# A nanobody against a helical DUF2059 surface

How do you bind a surface where acidic side chains sit right beside greasy ones? A carboxylate gives up water reluctantly and needs polar partners in return, while its hydrophobic neighbours are best covered up. That is the problem posed by this largely helical site on a DUF2059 domain-containing protein from Candidatus Magasanikbacteria, and our binder is a nanobody. All the structures and binding outcomes we will look at come from computation, not from experiment.

Target, possibly one domain of the full protein: MLQQPRQFSFLESTIYAMMDEAGLSAMSEETMNQFLPQFVAEAERRIGLAYTALLDEKGAEAFAALFEGDDISPADIQAFLEAHVPKYQTIAQNTLNDFAKEFKTAVAEIE

Starting nanobody: QVQLVESGGGLVQAGGTLKLSCAASGSDSEFDSMAWYRQAPGKQRELVASIFSNGNTNYADSVKGRFTISKDNAENTLYLRMNSLKPEDTAVYYCKAVRIADSRPAFYWGQGTQVTVSS

Predicted structure:
Amino acid sequence: MLQQPRQFSFLESTIYAMMDEAGLSAMSEETMNQFLPQFVAEAERRIGLAYTALLDEKGAEAFAALFEGDDISPADIQAFLEAHVPKYQTIAQNTLNDFAKEFKTAVAEIE
Amino acid sequence: QVQLVESGGGLVQAGGTLKLSCAASGSDSEFDSMAWYRQAPGKQRELVASIFSNGNTNYADSVKGRFTISKDNAENTLYLRMNSLKPEDTAVYYCKAVRIADSRPAFYWGQGTQVTVSS
Repeated sequence: MLQQPRQFSFLESTIYAMMDEAGLSAMSEETMNQFLPQFVAEAERRIGLAYTALLDEKGAEAFAALFEGDDISPADIQAFLEAHVPKYQTIAQNTLNDFAKEFKTAVAEIE
Repeated sequence: QVQLVESGGGLVQAGGTLKLSCAASGSDSEFDSMAWYRQAPGKQRELVASIFSNGNTNYADSVKGRFTISKDNAENTLYLRMNSLKPEDTAVYYCKAVRIADSRPAFYWGQGTQVTVSS
């Protein structure tokens, strides 16, 4: 699993709020421990893909290299994003908004 | 350890108003979310309102426009102002707080406060 950079320090809270707005807050703690990590991981993957889409091939290789090894540095990831992905916070927010819309539609279809 | 203590429940006539409080103690760190739930006799517990660390709120359709959730961060106290109360609002009201670490939520619950709305 990818380590969460510091700029995503409240991603977990944002995903929980999305689940709550979709009517899933009544789930047990046990069930939420099962699903929340999966939804956070999916959001992280989508955000990473959105960043990679704005990098050239060399930049994408450098970004991927930040996640190699055991000691992933959130500060190094943030510094890379500040240098190479202008408006990365806006990109992450837009990605989360799109994910939230998709999530709401999927939950409504279960009803 | 985290403790949640509800107060402000009671008996009220239909159309009346109550303000519930939930005092949180045992931690100086913020919760990611706080909420009010209620459970009427013979029914499953249901969400009434949520408030998130960014200030956003969410309400059940049955209470929109009548209930207001709010939080006093300085006192670490959650509130629910309930206006235009109806007999169907009769329930035990519970405070819930959520803290998320490593993508795993921990839930904290209060003991509940009874709200009874008579016709």

Residues are numbered sequentially along each chain, with no antibody numbering scheme. We compare each mutant with the parent sequence, meaning the best design up to that point.

In the starting model, the binder's CDR1 touches target Ser13 and Tyr16, CDR2 gathers around target Asp20, and framework Tyr37 meets target Ser25. CDR3 runs across the target's Glu12, Tyr16 and the helical stretch from Glu29 to Val40.

## CDR3 and the neighbouring loops

We begin in CDR3 with Ser103Val, which comes out far behind in the prediction. Binder Ser103 hydrogen-bonds to target Glu12 through both backbone and side chain, and packs against Glu12, Pro37 and Val40. With valine, there is no reliable model of the complex. Valine might seem a match for those nonpolar neighbours, but it probably crowds the carboxylate while offering it no hydroxyl.

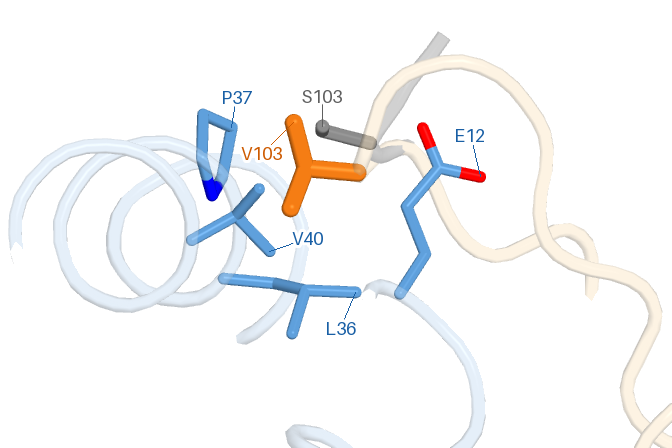
Ser103Val overlaid on the parent's pose near Glu12, Pro37 and Val40, with the old side chain gray, the new one orange and target residues blue. Only one of the repeated predictions is pictured each time, with dashes for its possible hydrogen bonds; a bond that most other predictions lack is treated as absent in the text.

Next we pair Ser33Lys in CDR1 with Phe52Asn in CDR2, and computed binding goes down sharply. In the parent, Ser33 lies against target Tyr16, and Phe52 covers target Ala17 and Asp20. The mutant cannot be placed with confidence. A long charged chain may not fit beside Tyr16, or asparagine may be too small to replace the ring; we cannot separate the two.

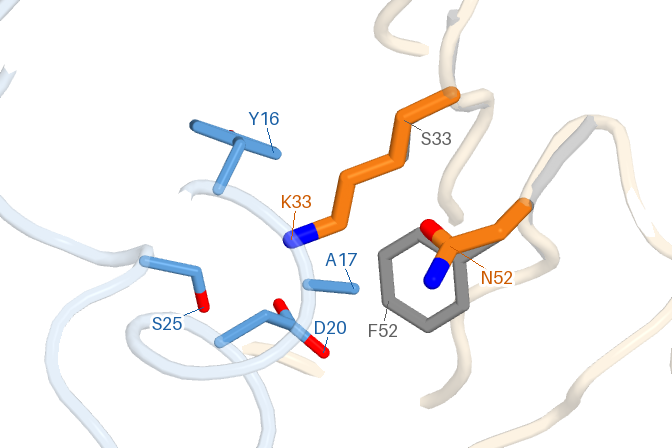
Ser33Lys and Phe52Asn overlaid on the parent's pose, near target Tyr16, Ala17 and Asp20.

Arg104Thr, in CDR3, is predicted to bind much worse. Binder Arg104 only grazes target Asn33, so the contacts do not explain why the pose becomes uncertain. Loop shape, or the loss of positive charge near an acidic surface, could be involved.

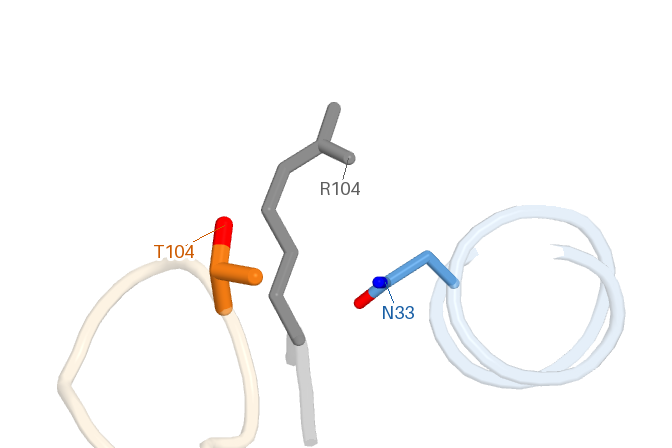
Arg104Thr overlaid on the parent's pose, beside target Asn33.

Further along the loop, Phe107Met is predicted to destabilize the complex severely. The binder's phenylalanine rests on target Glu29 and Met32, and its backbone hydrogen-bonds to Glu29. No dependable pose emerges with methionine. Both side chains are hydrophobic, which suggests that the broad, rigid ring supplies something a flexible chain cannot.

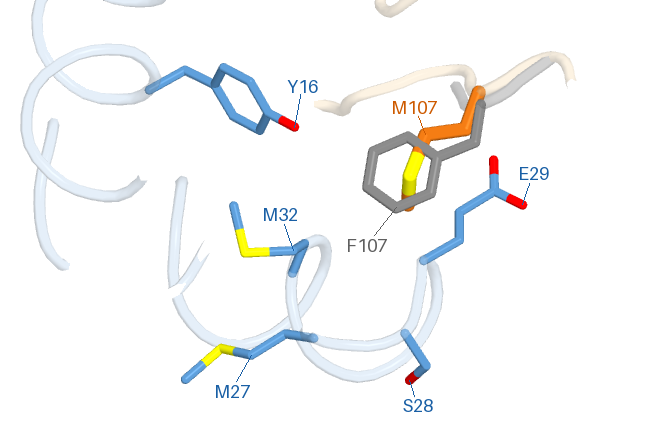
Phe107Met overlaid on the parent's pose, near target Tyr16, Glu29 and Met32.

Now take Ser103His, which comes out behind in the prediction. Histidine can donate a hydrogen bond, as the serine does to target Glu12, yet the binding mode is left unresolved. Its ring may be too large to present that donor in the same place.

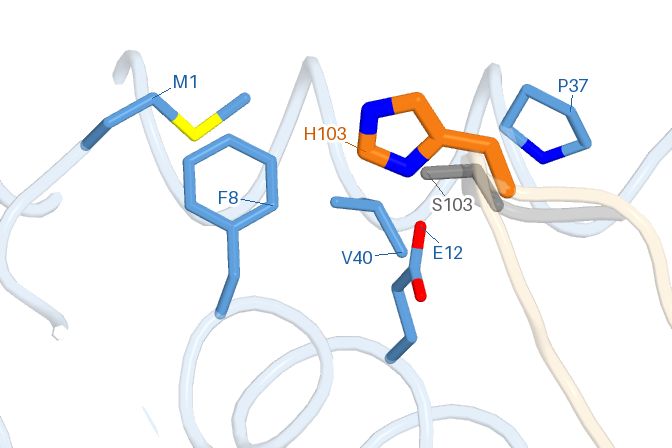
Ser103His, with target Glu12, Pro37 and Val40.

With Ser103Lys, computed binding also goes down, again without a trustworthy pose. A positive charge near target Glu12 sounds attractive, but lysine carries it far from the backbone. The short reach of the serine hydroxyl seems to suit this spot better. Our parent is still the starting sequence.

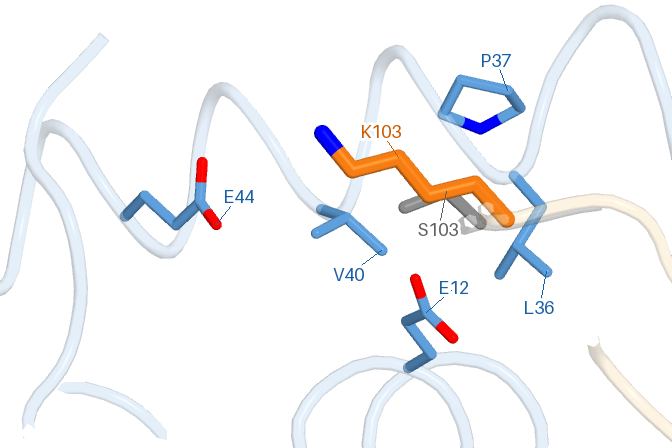
Ser103Lys, with target Glu12, Pro37, Val40 and Glu44.

## CDR2 and the contacts on either side

Phe52Tyr in CDR2, together with Ala106Thr in CDR3, is predicted to bind better. Tyrosine keeps the ring's contact with target Ala17 and Asp20, extends it to Glu21, and adds a hydrogen bond to Asp20. Binder residue 106 merely brushes target Glu29, before and after.

The surroundings shift too. Binder Tyr37 and Leu47 now pack against target Ser25, and the backbone of binder Pro105 bonds to target Asn33. In exchange, binder Asn58 loses a hydrogen bond to Asp20, and binder Tyr37 and Lys96 each lose one to Ser25. A ring bearing a donor is a plausible fit for this acidic patch, but neither substitution is tested alone. Both go into the new parent sequence.

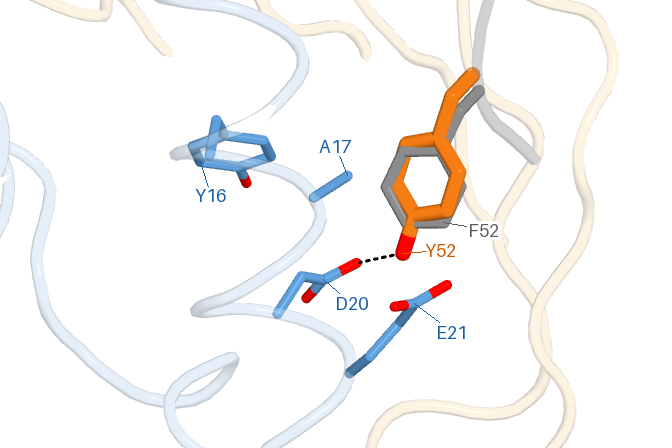
Phe52Tyr, with target Ala17, Asp20 and Glu21.

On that parent, we combine Asp32Leu in CDR1 with Pro105Ser in CDR3, and computed binding goes down. Leucine trades the aspartate's hydrogen bond to target Ser13 for packing against Phe8, Ser13 and Tyr16. Serine keeps the backbone bond to target Asn33 and adds a side-chain one, but gives up proline's packing on Met32, Asn33 and Leu36. Elsewhere, the framework's packing against Ser25 disappears, as does the bond from binder Lys96 to target Tyr16. The new contacts apparently fail to repay those losses, and either substitution could be responsible.

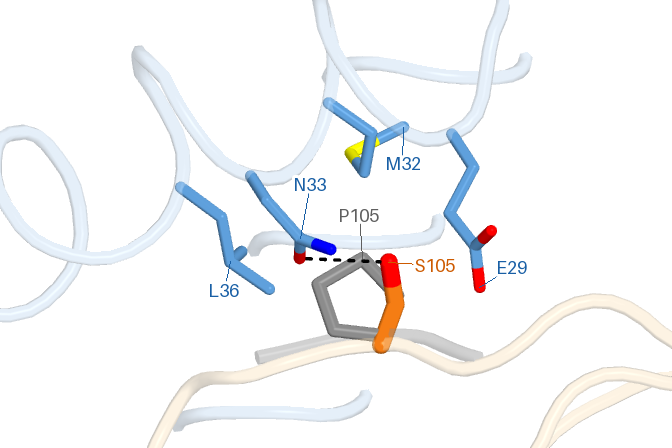
Pro105Ser, with target Met32, Asn33 and Leu36.

Tyr52Val is predicted to bind far worse. It removes both the binder's ring over target Ala17, Asp20 and Glu21 and its hydroxyl for Asp20, and no credible pose remains. Valine is probably too short to span this patch, a reading that also fits the earlier mutant containing asparagine here.

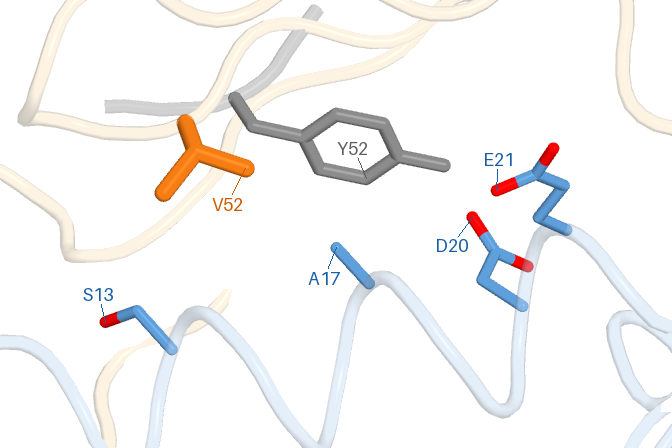
Tyr52Val, with target Ala17, Asp20 and Glu21.

Next door, Ser53Arg comes out ahead in the prediction. The binder's serine scarcely reaches target Ser13, whereas arginine extends to pack against target Phe10. Binder Asp32 also gains packing on Ser13, while binder Tyr37 loses its packing on Ser25. Arginine's long chain and flat guanidinium group are well suited to an aromatic neighbour, so the added reach is a likely explanation. We carry Arg53 forward in the parent sequence.

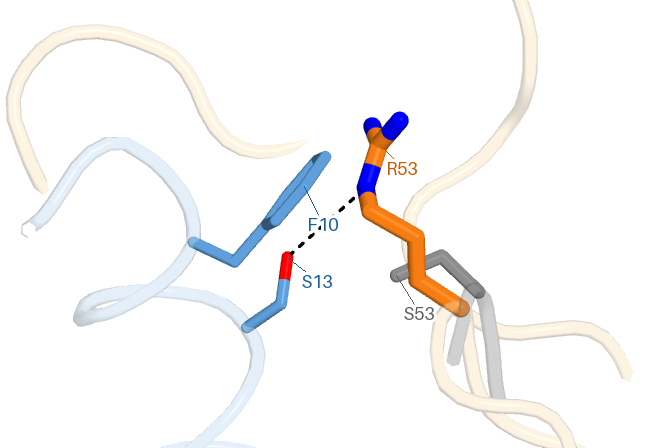
Ser53Arg, with target Phe10 and Ser13.

## The CDR3 loop around target Glu12

We try Ser103Val on this updated parent, and it is predicted to destabilize the complex strongly. The serine here still hydrogen-bonds to target Glu12 and touches Pro37, and valine again leaves no convincing pose. The substitutions adopted elsewhere do not seem to make that hydroxyl dispensable.

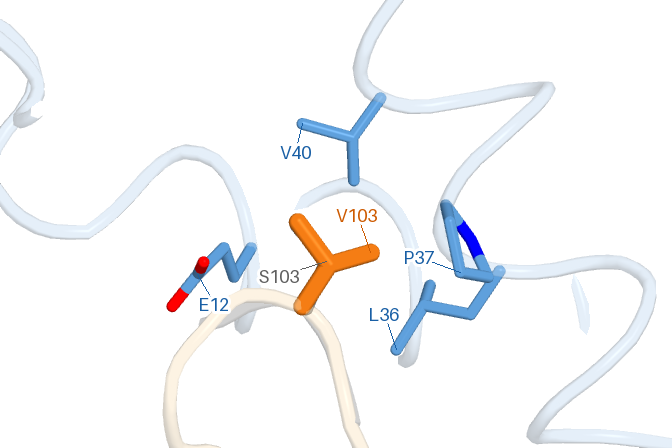
Ser103Val overlaid on the updated parent's pose, near target Glu12, Pro37 and Val40.

The pair Asp32Thr and Ser103Arg is predicted to bind worse. Arginine keeps the backbone bond to target Glu12, packs against Glu12, Pro37 and Val40, and forms a salt bridge with Glu44. But the side-chain hydrogen bond to Glu12 is gone. Threonine stays against target Ser13 without the aspartate's hydrogen bond, and binder Ser33 loses contact with target Tyr16. We cannot apportion the blame, but a new salt bridge is evidently no guarantee of a predicted gain.

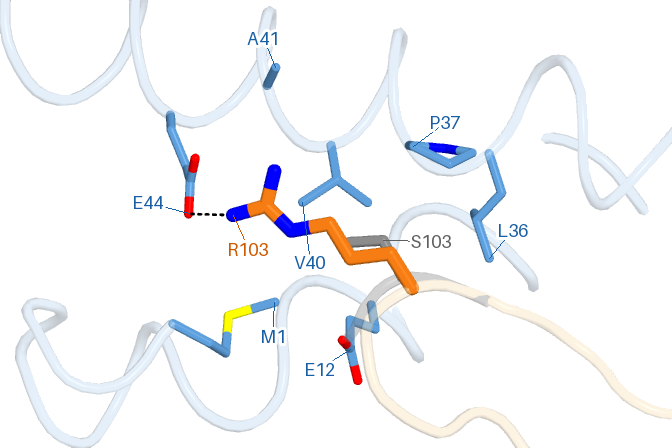
Ser103Arg, with target Glu12, Pro37, Val40 and Glu44.

When Ser103Met is combined with Phe107Ser, computed binding goes down steeply and the pose is undetermined. Methionine has no hydroxyl for target Glu12. Serine cannot replace the binder's phenyl ring, which in this parent contacts target Tyr16, Ser28, Glu29 and Met32. Either loss could be enough, judging from the single substitutions at these positions.

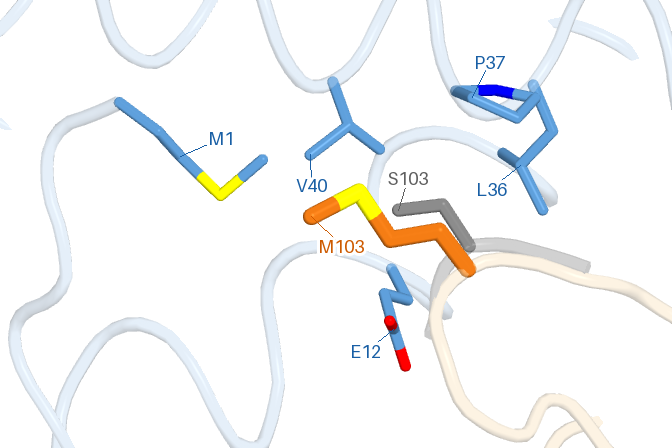
Ser103Met, with target Glu12, Leu36, Pro37 and Val40.

Ile100Pro comes out a long way behind in the prediction. Binder Ile100 sits against target Glu12, Tyr16 and Leu36, covering nonpolar surface between the helices. Proline is shorter, restricts the backbone and lacks an amide hydrogen. With no reliable pose, we cannot tell whether packing or loop shape suffers more.

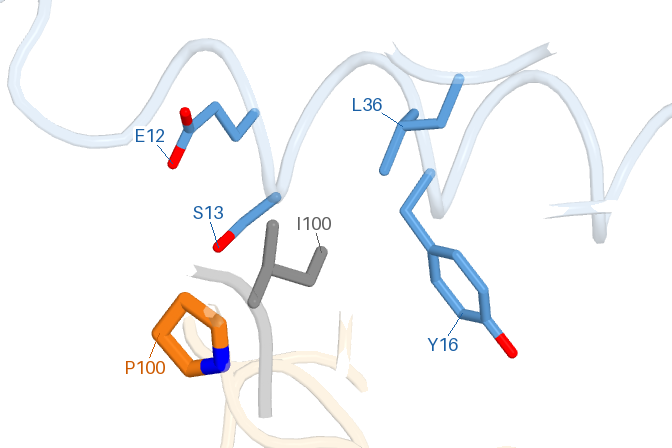
Ile100Pro overlaid on the parent's pose, near target Glu12, Tyr16 and Leu36.

Ser50Arg in CDR2 and Asp102Pro in CDR3 are together predicted to bind much worse. Binder Ser50 hydrogen-bonds to target Asp20, while binder Asp102 makes only glancing contact with target Glu12. The mutant has no well-defined placement. Arginine may be too bulky despite its complementary charge, or proline may distort the loop.

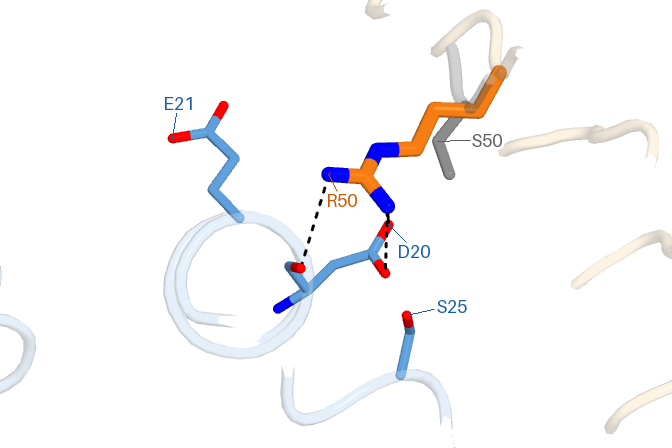
Ser50Arg, with target Asp20, Glu21 and Ser25.

Asp102Phe alone is predicted to destabilize the complex. Like the aspartate, the phenylalanine hardly meets target Glu12, so the contacts offer no explanation. The ring may simply be left exposed with nothing to cover.

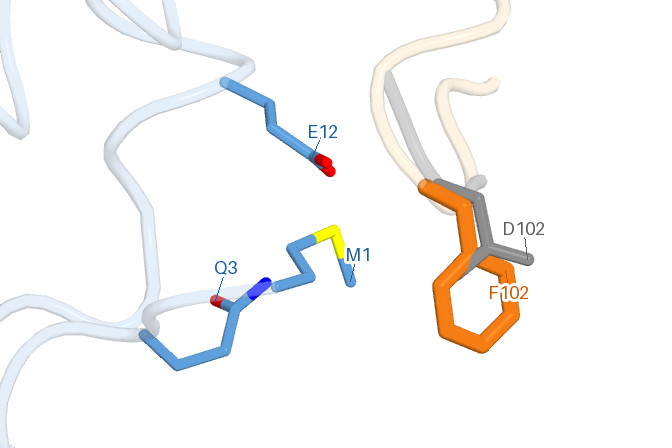
Asp102Phe, with target Met1, Gln3 and Glu12.

With Pro105Ala, computed binding goes up, and the mutant becomes the parent sequence. Alanine keeps the backbone hydrogen bond to target Asn33 but loses proline's packing against Met32, Asn33 and Leu36, so contacts alone do not account for the gain. Perhaps a less constrained backbone lets CDR3 settle better. Serine would also free the backbone, but it is more polar and was tried only alongside Asp32Leu, which may have masked any benefit.

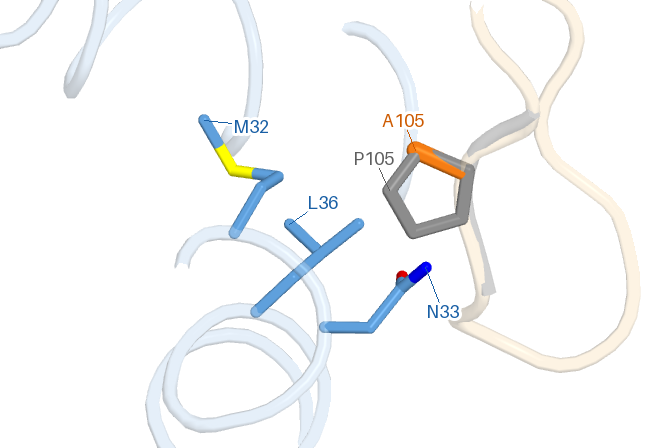
Pro105Ala, with target Met32, Asn33 and Leu36.

## The interface as a whole

The best design carries Phe52Tyr, Ser53Arg, Pro105Ala and Ala106Thr. It is predicted to bind far better than the starting nanobody, and its interface is modelled with confidence.

Final nanobody: QVQLVESGGGLVQAGGTLKLSCAASGSDSEFDSMAWYRQAPGKQRELVASIYRNGNTNYADSVKGRFTISKDNAENTLYLRMNSLKPEDTAVYYCKAVRIADSRATFYWGQGTQVTVSS

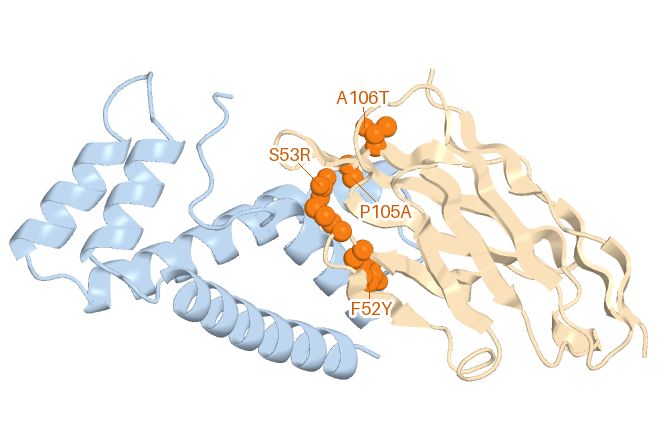
The final complex, with the target pale blue, the binder pale orange and the side chains that differ from the start as orange spheres.

So what does this target want? In CDR3, the predictions favor serine at binder position 103, small and able to bond to target Glu12. They favor Ile100 against target Tyr16 and Leu36, and an aromatic ring at 107 over target Glu29 and Met32. Alanine is preferred to proline at 105, and Arg104 and Asp102 are worth keeping despite their modest contacts.

In CDR2, they favor an aromatic residue at 52, with tyrosine able to bond to target Asp20, and arginine at 53 reaching target Phe10. The best design also retains binder Ser50, Asp32 and Ser33, although these were only ever changed in pairs. Binder Lys96 and Val98, against target Tyr16, remain untested.

The predictions argue against larger side chains at 103, removing the rings at 52 and 107, and proline at 100. They also caution against adding a long positive side chain just because a carboxylate is near. On this surface, they favor compact hydrogen-bond donors at the acids and close packing on the nonpolar surface beside them.